The target was the replication initiator A N-terminal domain-containing protein from Staphylococcus.

Target sequence: MGQPNTKHFVIDKILFEKEEYRSLSDGAKLTYGILDDYIKVAIDNKWIDQDGIYIWISSEQLGYILNKSNNTVSKIKKELEEVGLLKQKRVGRSQPNKLYIAEPTE

Starting nanobody, numbered sequentially along the chain: EVQLVESGGGLVQPGGSLRLSCAASGGTGNSRVTGWFRQAPGKEREFVAAIDTRDGVTAYADSVKGRFTISADNSKNTAYLQMNSLKPEDTAVYYCAKLHSAVQFDWGQGTLVTVSS

Predicted structure:
Amino acid sequence: MGQPNTKHFVIDKILFEKEEYRSLSDGAKLTYGILDDYIKVAIDNKWIDQDGIYIWISSEQLGYILNKSNNTVSKIKKELEEVGLLKQKRVGRSQPNKLYIAEPTE
Amino acid sequence: EVQLVESGGGLVQPGGSLRLSCAASGGTGNSRVTGWFRQAPGKEREFVAAIDTRDGVTAYADSVKGRFTISADNSKNTAYLQMNSLKPEDTAVYYCAKLHSAVQFDWGQGTLVTVSS
């Protein structure tokens, strides 16, 4: 399984500066940075379709990465969706949702 | 807001080469991931290649790997698709797109590549 090959996550300052992103919890800001780092894993795996590039991991896998419960992960995803940083697409039975993340707008 | 303009298509013989360009203008010229798709007559649009302009990571569809090379010039907000060893099966309209965006992108007009004797 492809893994990010950096030692660090990058958290964009705009998540703390732009009014529409200031409502995000610390967990949501951290989660965004982790998902953004997974974009190169998505490219390596060709997780790309006509809707864009997506990260294709389960809520359980994301919860493991974040050390958070599935309920907390679900809440975080909703936070990110409400500010336009995440869209989810259901693929089918027993498959994870595709997670499309977007660059923050300045 | 963002305009993507594809160019460089044309008619070429099998085994030939073409270089496509995707010029971006507008407010999001620094979008991280740019990709190429193509659509042949009577077929669905398919992924061709993508590049993450931050670190140069690339991916290719299996059908073009080894023959096509995607690259980017960030100073010109332009991505390129170098297509070598072209086959009739590569005939299609080629589109570029920004792949790391929450905004649903509209496909442009594309650039036609025809590979024929």

All structures and binding changes described here came from computational prediction, and none was measured.

## Design 1: T34V

The replacement T34V was made in the binder's CDR1, and the predicted outcome for binding was an improvement. Neither threonine nor valine kept a steady contact with the target, although the binder's His100 gained a hydrogen bond to target Asp36. Exchanging a hydroxyl for a methyl may have acted indirectly, by settling the neighboring loops. The variant became the working design.

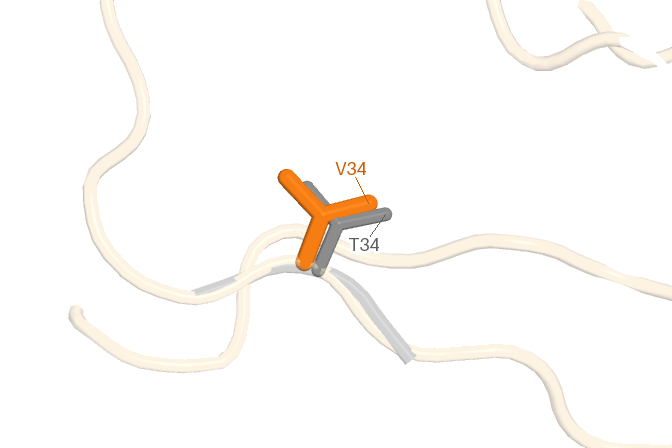
T34V, with the old side chain gray and the new one orange; target residues, blue in these close-ups, are too distant to appear here. Each close-up shows one of several predicted models, with close polar atoms joined by dashes; a bond that most other predictions lack is treated as absent in the text.

## Design 2: D55S+L99P+S101N

With D55S+L99P+S101N in place, predicted binding fell. In CDR2, Ser55 still touched target Lys40 but lacked the aspartate's salt bridge. In CDR3, Leu99 had lain against target Ile48, Gly52 and Ile53, forming a backbone hydrogen bond with Ile53. Proline, which has no amide hydrogen, only grazed target Ile101. Position 101 remained marginal, while the binder's His100 lost its bond to Asp36. The losses at 55 and 99 were both plausible causes, and the set was dropped.

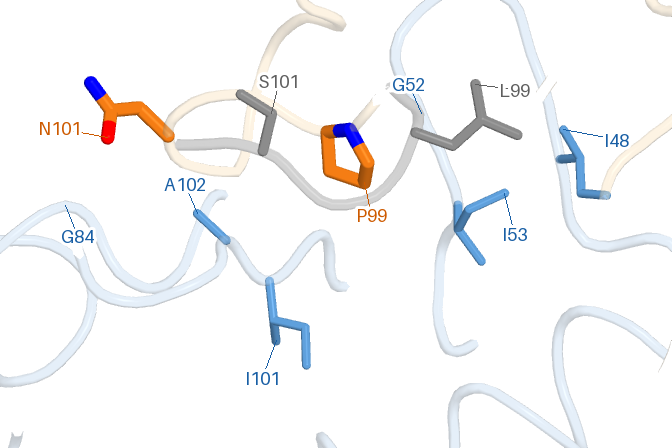
L99P and S101N, with target Ile48, Gly52, Ile53, Gly84, Ile101 and Ala102.

## Design 3: T58A

As for T58A, modelled binding was essentially unaffected. This CDR2 residue only brushed target Ile43 as either threonine or alanine, so the hydroxyl and branch appeared to contribute little. The working design kept Thr58.

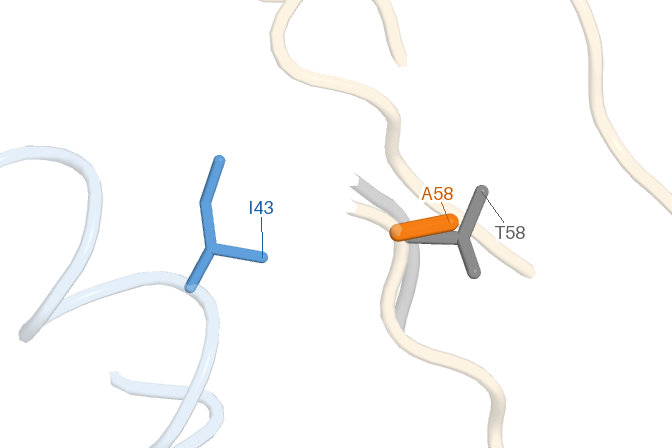
T58A beside target Ile43.

## Design 4: R32F+A50Y+D52L

Compared with the working design, R32F+A50Y+D52L was strongly negative for predicted binding. Arg32 of CDR1 had formed a salt bridge and a hydrogen bond with target Asp36, leaned against Ile39 and bonded through its backbone to Glu103. In CDR2, Ala50 had skimmed target Ile48 and Asp52 had rested on Ile43. The variant could not be placed reliably on the target, so its contacts were unknown. Losing the arginine or crowding position 50 may have been responsible, and the set was discarded.

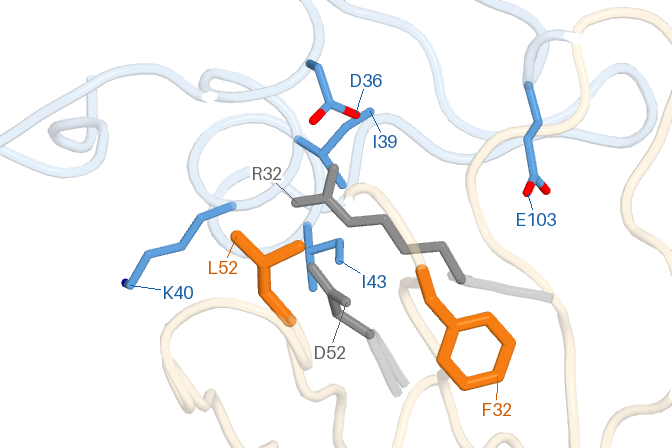
R32F and D52L, with target Asp36, Ile39, Lys40, Ile43 and Glu103.

## Design 5: S31G+R32I+K98S

The binder received S31G+R32I+K98S, and the result was a large decline in expected binding. Ile32 retained only a faint contact with target Glu103, giving up the arginine's hold on Asp36 and Ile39. Ser98 in CDR3 lost the lysine's salt bridge to Glu103, and Gly31 lost the serine's light touch on the same residue. Removing two positive charges beside acidic target residues probably hurt, though neither loss was isolated. None of the replacements was kept.

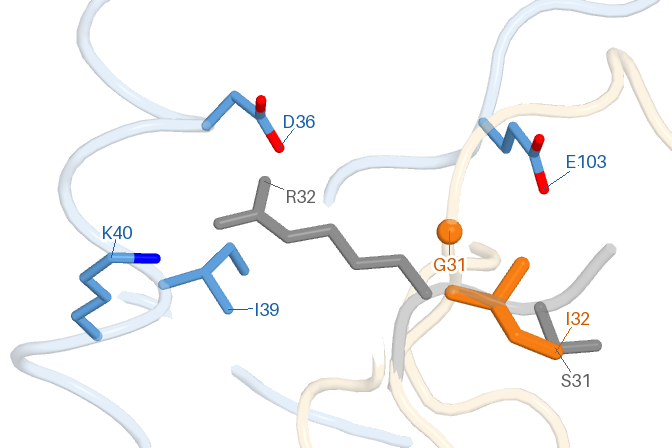
R32I and S31G, with target Asp36, Ile39, Lys40 and Glu103.

## Design 6: R32H+S101N+F105Y

With R32H+S101N+F105Y introduced, computed binding dropped. His32 preserved the backbone hydrogen bond to target Glu103 but no longer engaged Asp36 or Ile39, perhaps for lack of reach. In CDR3, Tyr105 stayed against target Asp51 and Gly52 while losing Gln50, and Asn101 made only glancing contacts. Position 32 showed the clearest losses, but the other replacements may have contributed. The working design stood.

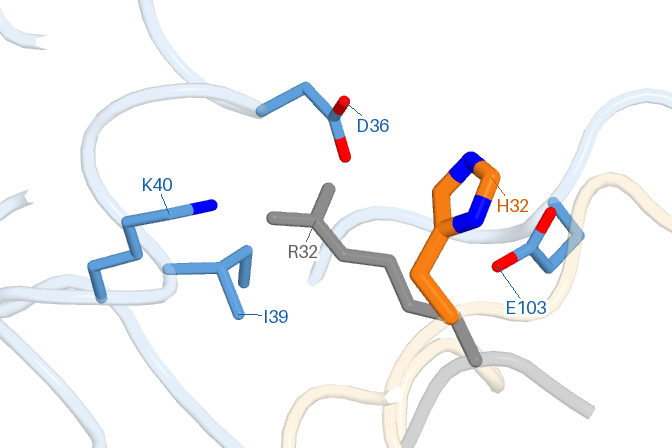
R32H, with target Asp36, Ile39, Lys40 and Glu103.

## Design 7: H100G

In the case of H100G, predicted binding improved greatly. The CDR3 histidine had hydrogen-bonded to target Asp36 and contacted Ile39, Ile101, Ala102 and Glu103. Glycine exchanged all this for a main-chain hydrogen bond with Glu103. The interface also rearranged: the binder's Val57 gained contact with target Lys40 and Asp44, while Leu99 lost Ile48 and its backbone bond to Ile53. Removing the side chain probably let the loop approach the target's backbone in a better geometry. Gly100 was carried forward.

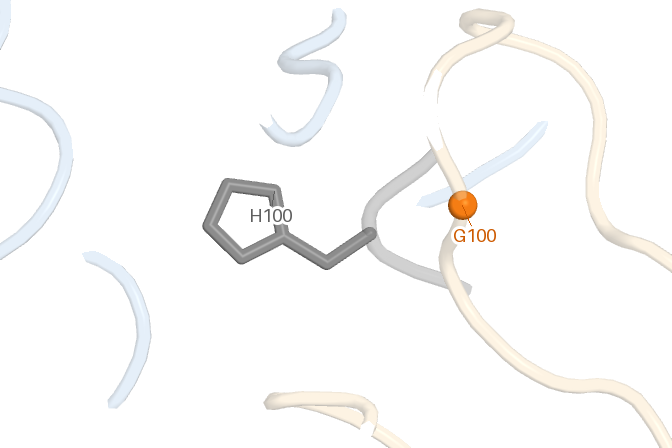
H100G, with the old binder laid onto the new pose and no target residue near enough to be drawn.

## Design 8: D52E+G100A+V103D

Set against the new working design, D52E+G100A+V103D was unfavorable for modelled binding. Ala100 lost the main-chain bond to target Glu103, suggesting that even a methyl might intrude there. Glu52 touched target Ile39 but gave up the aspartate's hydrogen bond to the Lys40 backbone. In CDR3, Asp103 met target Lys87 and Tyr100 as valine had, without gaining a salt bridge. The effects could not be separated, and the set was abandoned.

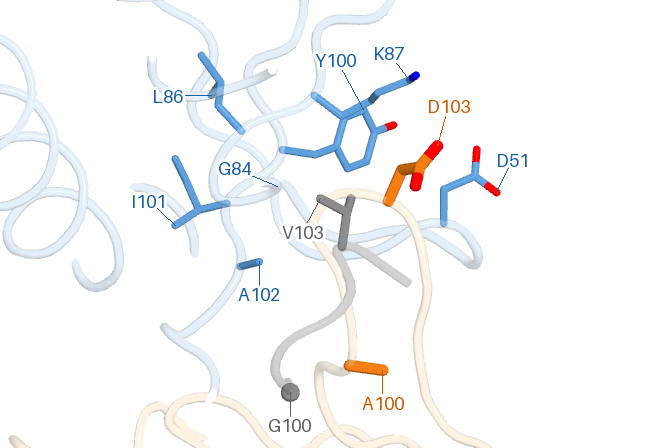
V103D and G100A, with target Asp51, Gly84, Leu86, Lys87, Tyr100, Ile101 and Ala102.

## Design 9: D52L+Q104G+F105W

The replacements D52L+Q104G+F105W were made together, and predicted binding improved. Leu52 traded the hydrogen bond to target Lys40 for nonpolar contact with Ile39, Lys40 and Ile43, a helical face suited to an aliphatic side chain. Trp105 kept target Gly52 and Ile53, exchanged Ile48 for Gln50, and hydrogen-bonded to the Asp49 backbone, which a phenyl ring cannot do. Gly104, like the glutamine, hardly met the target, while the binder's Arg32 gained a salt bridge to target Asp12.

All three entered the working design, with the credit undivided. The presence of Leu52 here suggested that it had not by itself undone design 4, although the background differed.

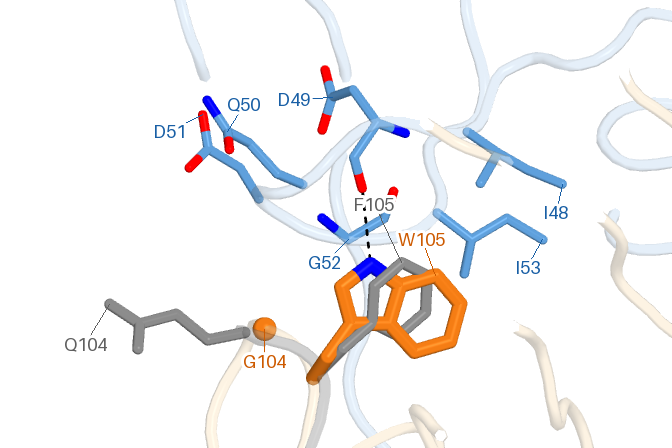
F105W and Q104G, with target Ile48, Asp49, Gln50, Asp51, Gly52 and Ile53.

## Design 10: R32M

With R32M in place, expected binding stayed about level. Methionine gave up salt bridges to target Asp12, Asp36 and Glu103, yet retained contact with Ile39 and Glu103 and the backbone bond to the latter. In this background, a long, flexible side chain seemed to matter more than charge. That reading also fitted the earlier phenylalanine, isoleucine and histidine, though none had been tried alone. Arg32 was retained.

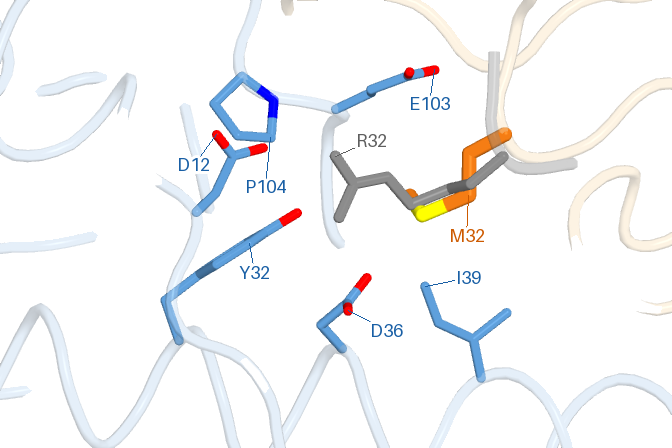
R32M, with target Asp12, Tyr32, Asp36, Ile39, Glu103 and Pro104.

## Design 11: T58S

As for T58S, predicted binding showed no real change. Serine made the same slight contact with target Ile43 as threonine, so the missing methyl apparently mattered little. The replacement was not adopted.

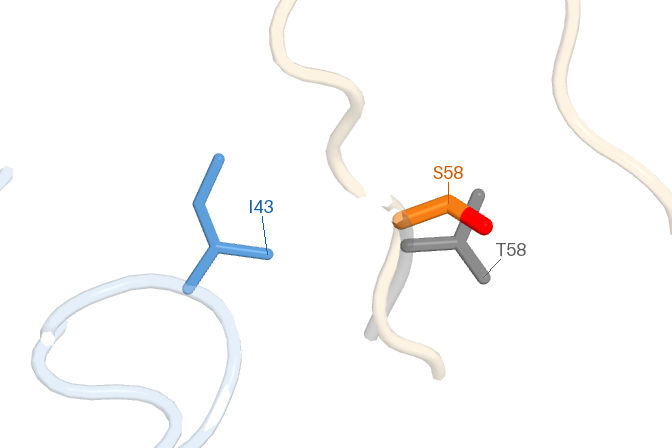
T58S next to target Ile43.

## Design 12: T58R

Relative to the working design, T58R was neutral for computed binding. Even this long, charged side chain merely grazed target Ile43 and found no acidic partner, consistent with a position facing mostly toward solvent. Threonine stayed.

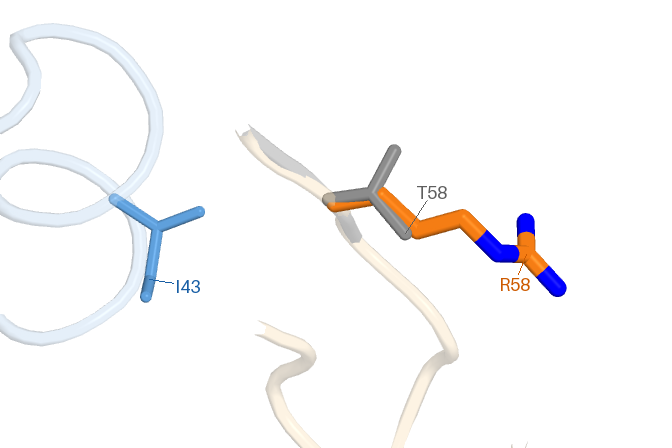
T58R near target Ile43.

## Design 13: V57T+T58I+V103E

The binder was given V57T+T58I+V103E, and predicted binding remained about the same. Thr57 kept the valine's contacts with target Lys40 and Ile43 and added a hydrogen bond to Lys40, while Ile58 stayed peripheral. Val103 had nestled among target Leu86, Lys87, Tyr100, Ile101 and Ala102, whereas glutamate only skimmed Asp51 and Lys87. A gain at 57 may have offset a loss at 103, or neither may have counted for much. The set was not kept.

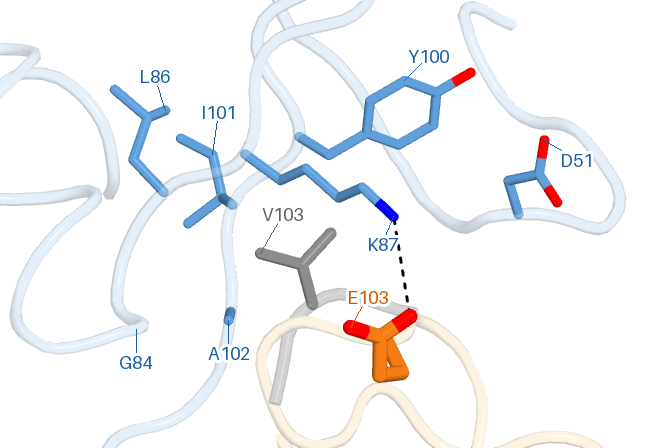
V103E, with target Asp51, Gly84, Leu86, Lys87, Tyr100, Ile101 and Ala102.

## Design 14: S31D

With S31D present, modelled binding fell. Serine had lightly touched target Glu103, but aspartate made no steady contact. The binder's neighboring Arg32 also lost its salt bridge to target Asp12 and its close fit against Asp36 and Ile39. A negative charge near this acidic surface was probably repelled, displacing CDR1. Ser31 remained.

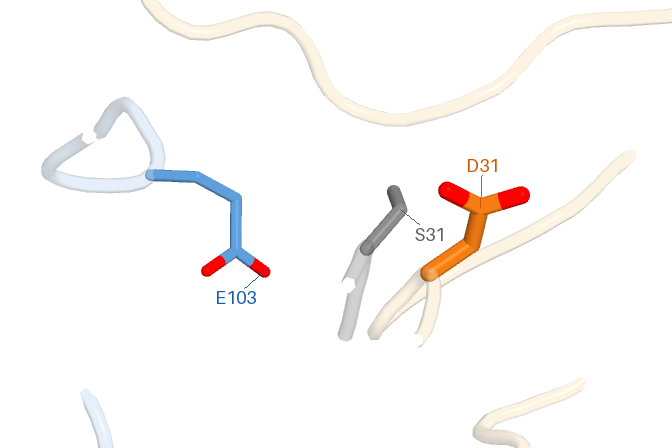
S31D beside target Glu103.

## Design 15: S101T

In the case of S101T, expected binding was largely unaffected. Threonine kept the serine's contact with target Thr105 and added one with Glu103, while the binder's Arg32 lost target Pro104 and its Val103 lost target Ile101. The extra methyl seemed to be accommodated without net benefit, and Ser101 was kept.

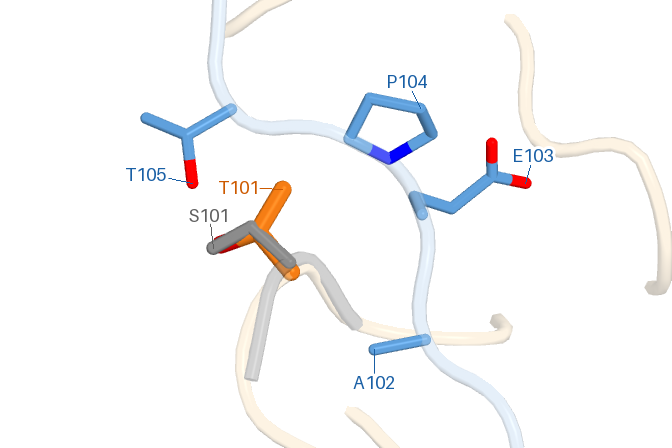
S101T, with target Ala102, Glu103, Pro104 and Thr105.

## Design 16: G100Y

Compared with the working design, G100Y was strongly negative for predicted binding. Tyrosine lost the main-chain hydrogen bond to target Glu103 and scarcely reached that residue, while the binder's Arg32 lost target Asp12, Ile39 and Pro104. Like histidine and alanine before it, tyrosine pointed to a site where a side chain obstructed the backbone's approach. Gly100 stayed.

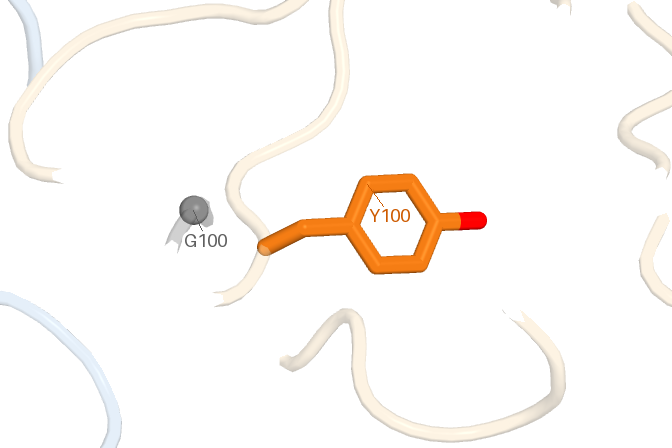
G100Y, with no target residue close enough to be shown.

## What the predictions favored

The best binder overall was design 9, which carried T34V+D52L+H100G+Q104G+F105W. Its complex was modelled with confidence, and its predicted binding was far better than that of the starting nanobody.

Final sequence: EVQLVESGGGLVQPGGSLRLSCAASGGTGNSRVVGWFRQAPGKEREFVAAILTRDGVTAYADSVKGRFTISADNSKNTAYLQMNSLKPEDTAVYYCAKLGSAVGWDWGQGTLVTVSS

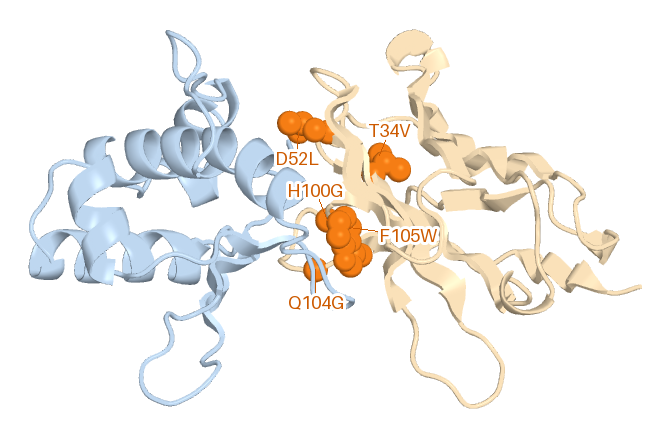
The whole final complex, with the target pale blue, the binder pale orange and the side chains that differ from the start as orange spheres.

The predictions most clearly favored glycine at binder position 100, bonded to the backbone of target Glu103. They also favored a long, flexible residue at 32, arginine or methionine, reaching target Ile39, and valine at 34, which made no steady contact itself. Leu52 against the target's Ile39–Ile43 helix and Trp105 against its Asp49–Ile53 segment were favored as a set with Gly104.

The binder's Arg54 and Asp62 paired with target Asp36 and Lys46, and its Phe37, Phe47 and Trp107 covered target Ile48 to Gln50, but none was varied. Leu99 and Val103 supplied further nonpolar contact, while position 58 accepted every residue tried and 101 accepted serine or threonine.

The predictions argued against a side chain at binder position 100, especially a bulky one, and against aspartate at 31. Less certainly, since these came only in combinations, they also disfavored proline at 99, tyrosine at 50, loss of Asp55 or Lys98, and ring-bearing or β-branched residues at 32.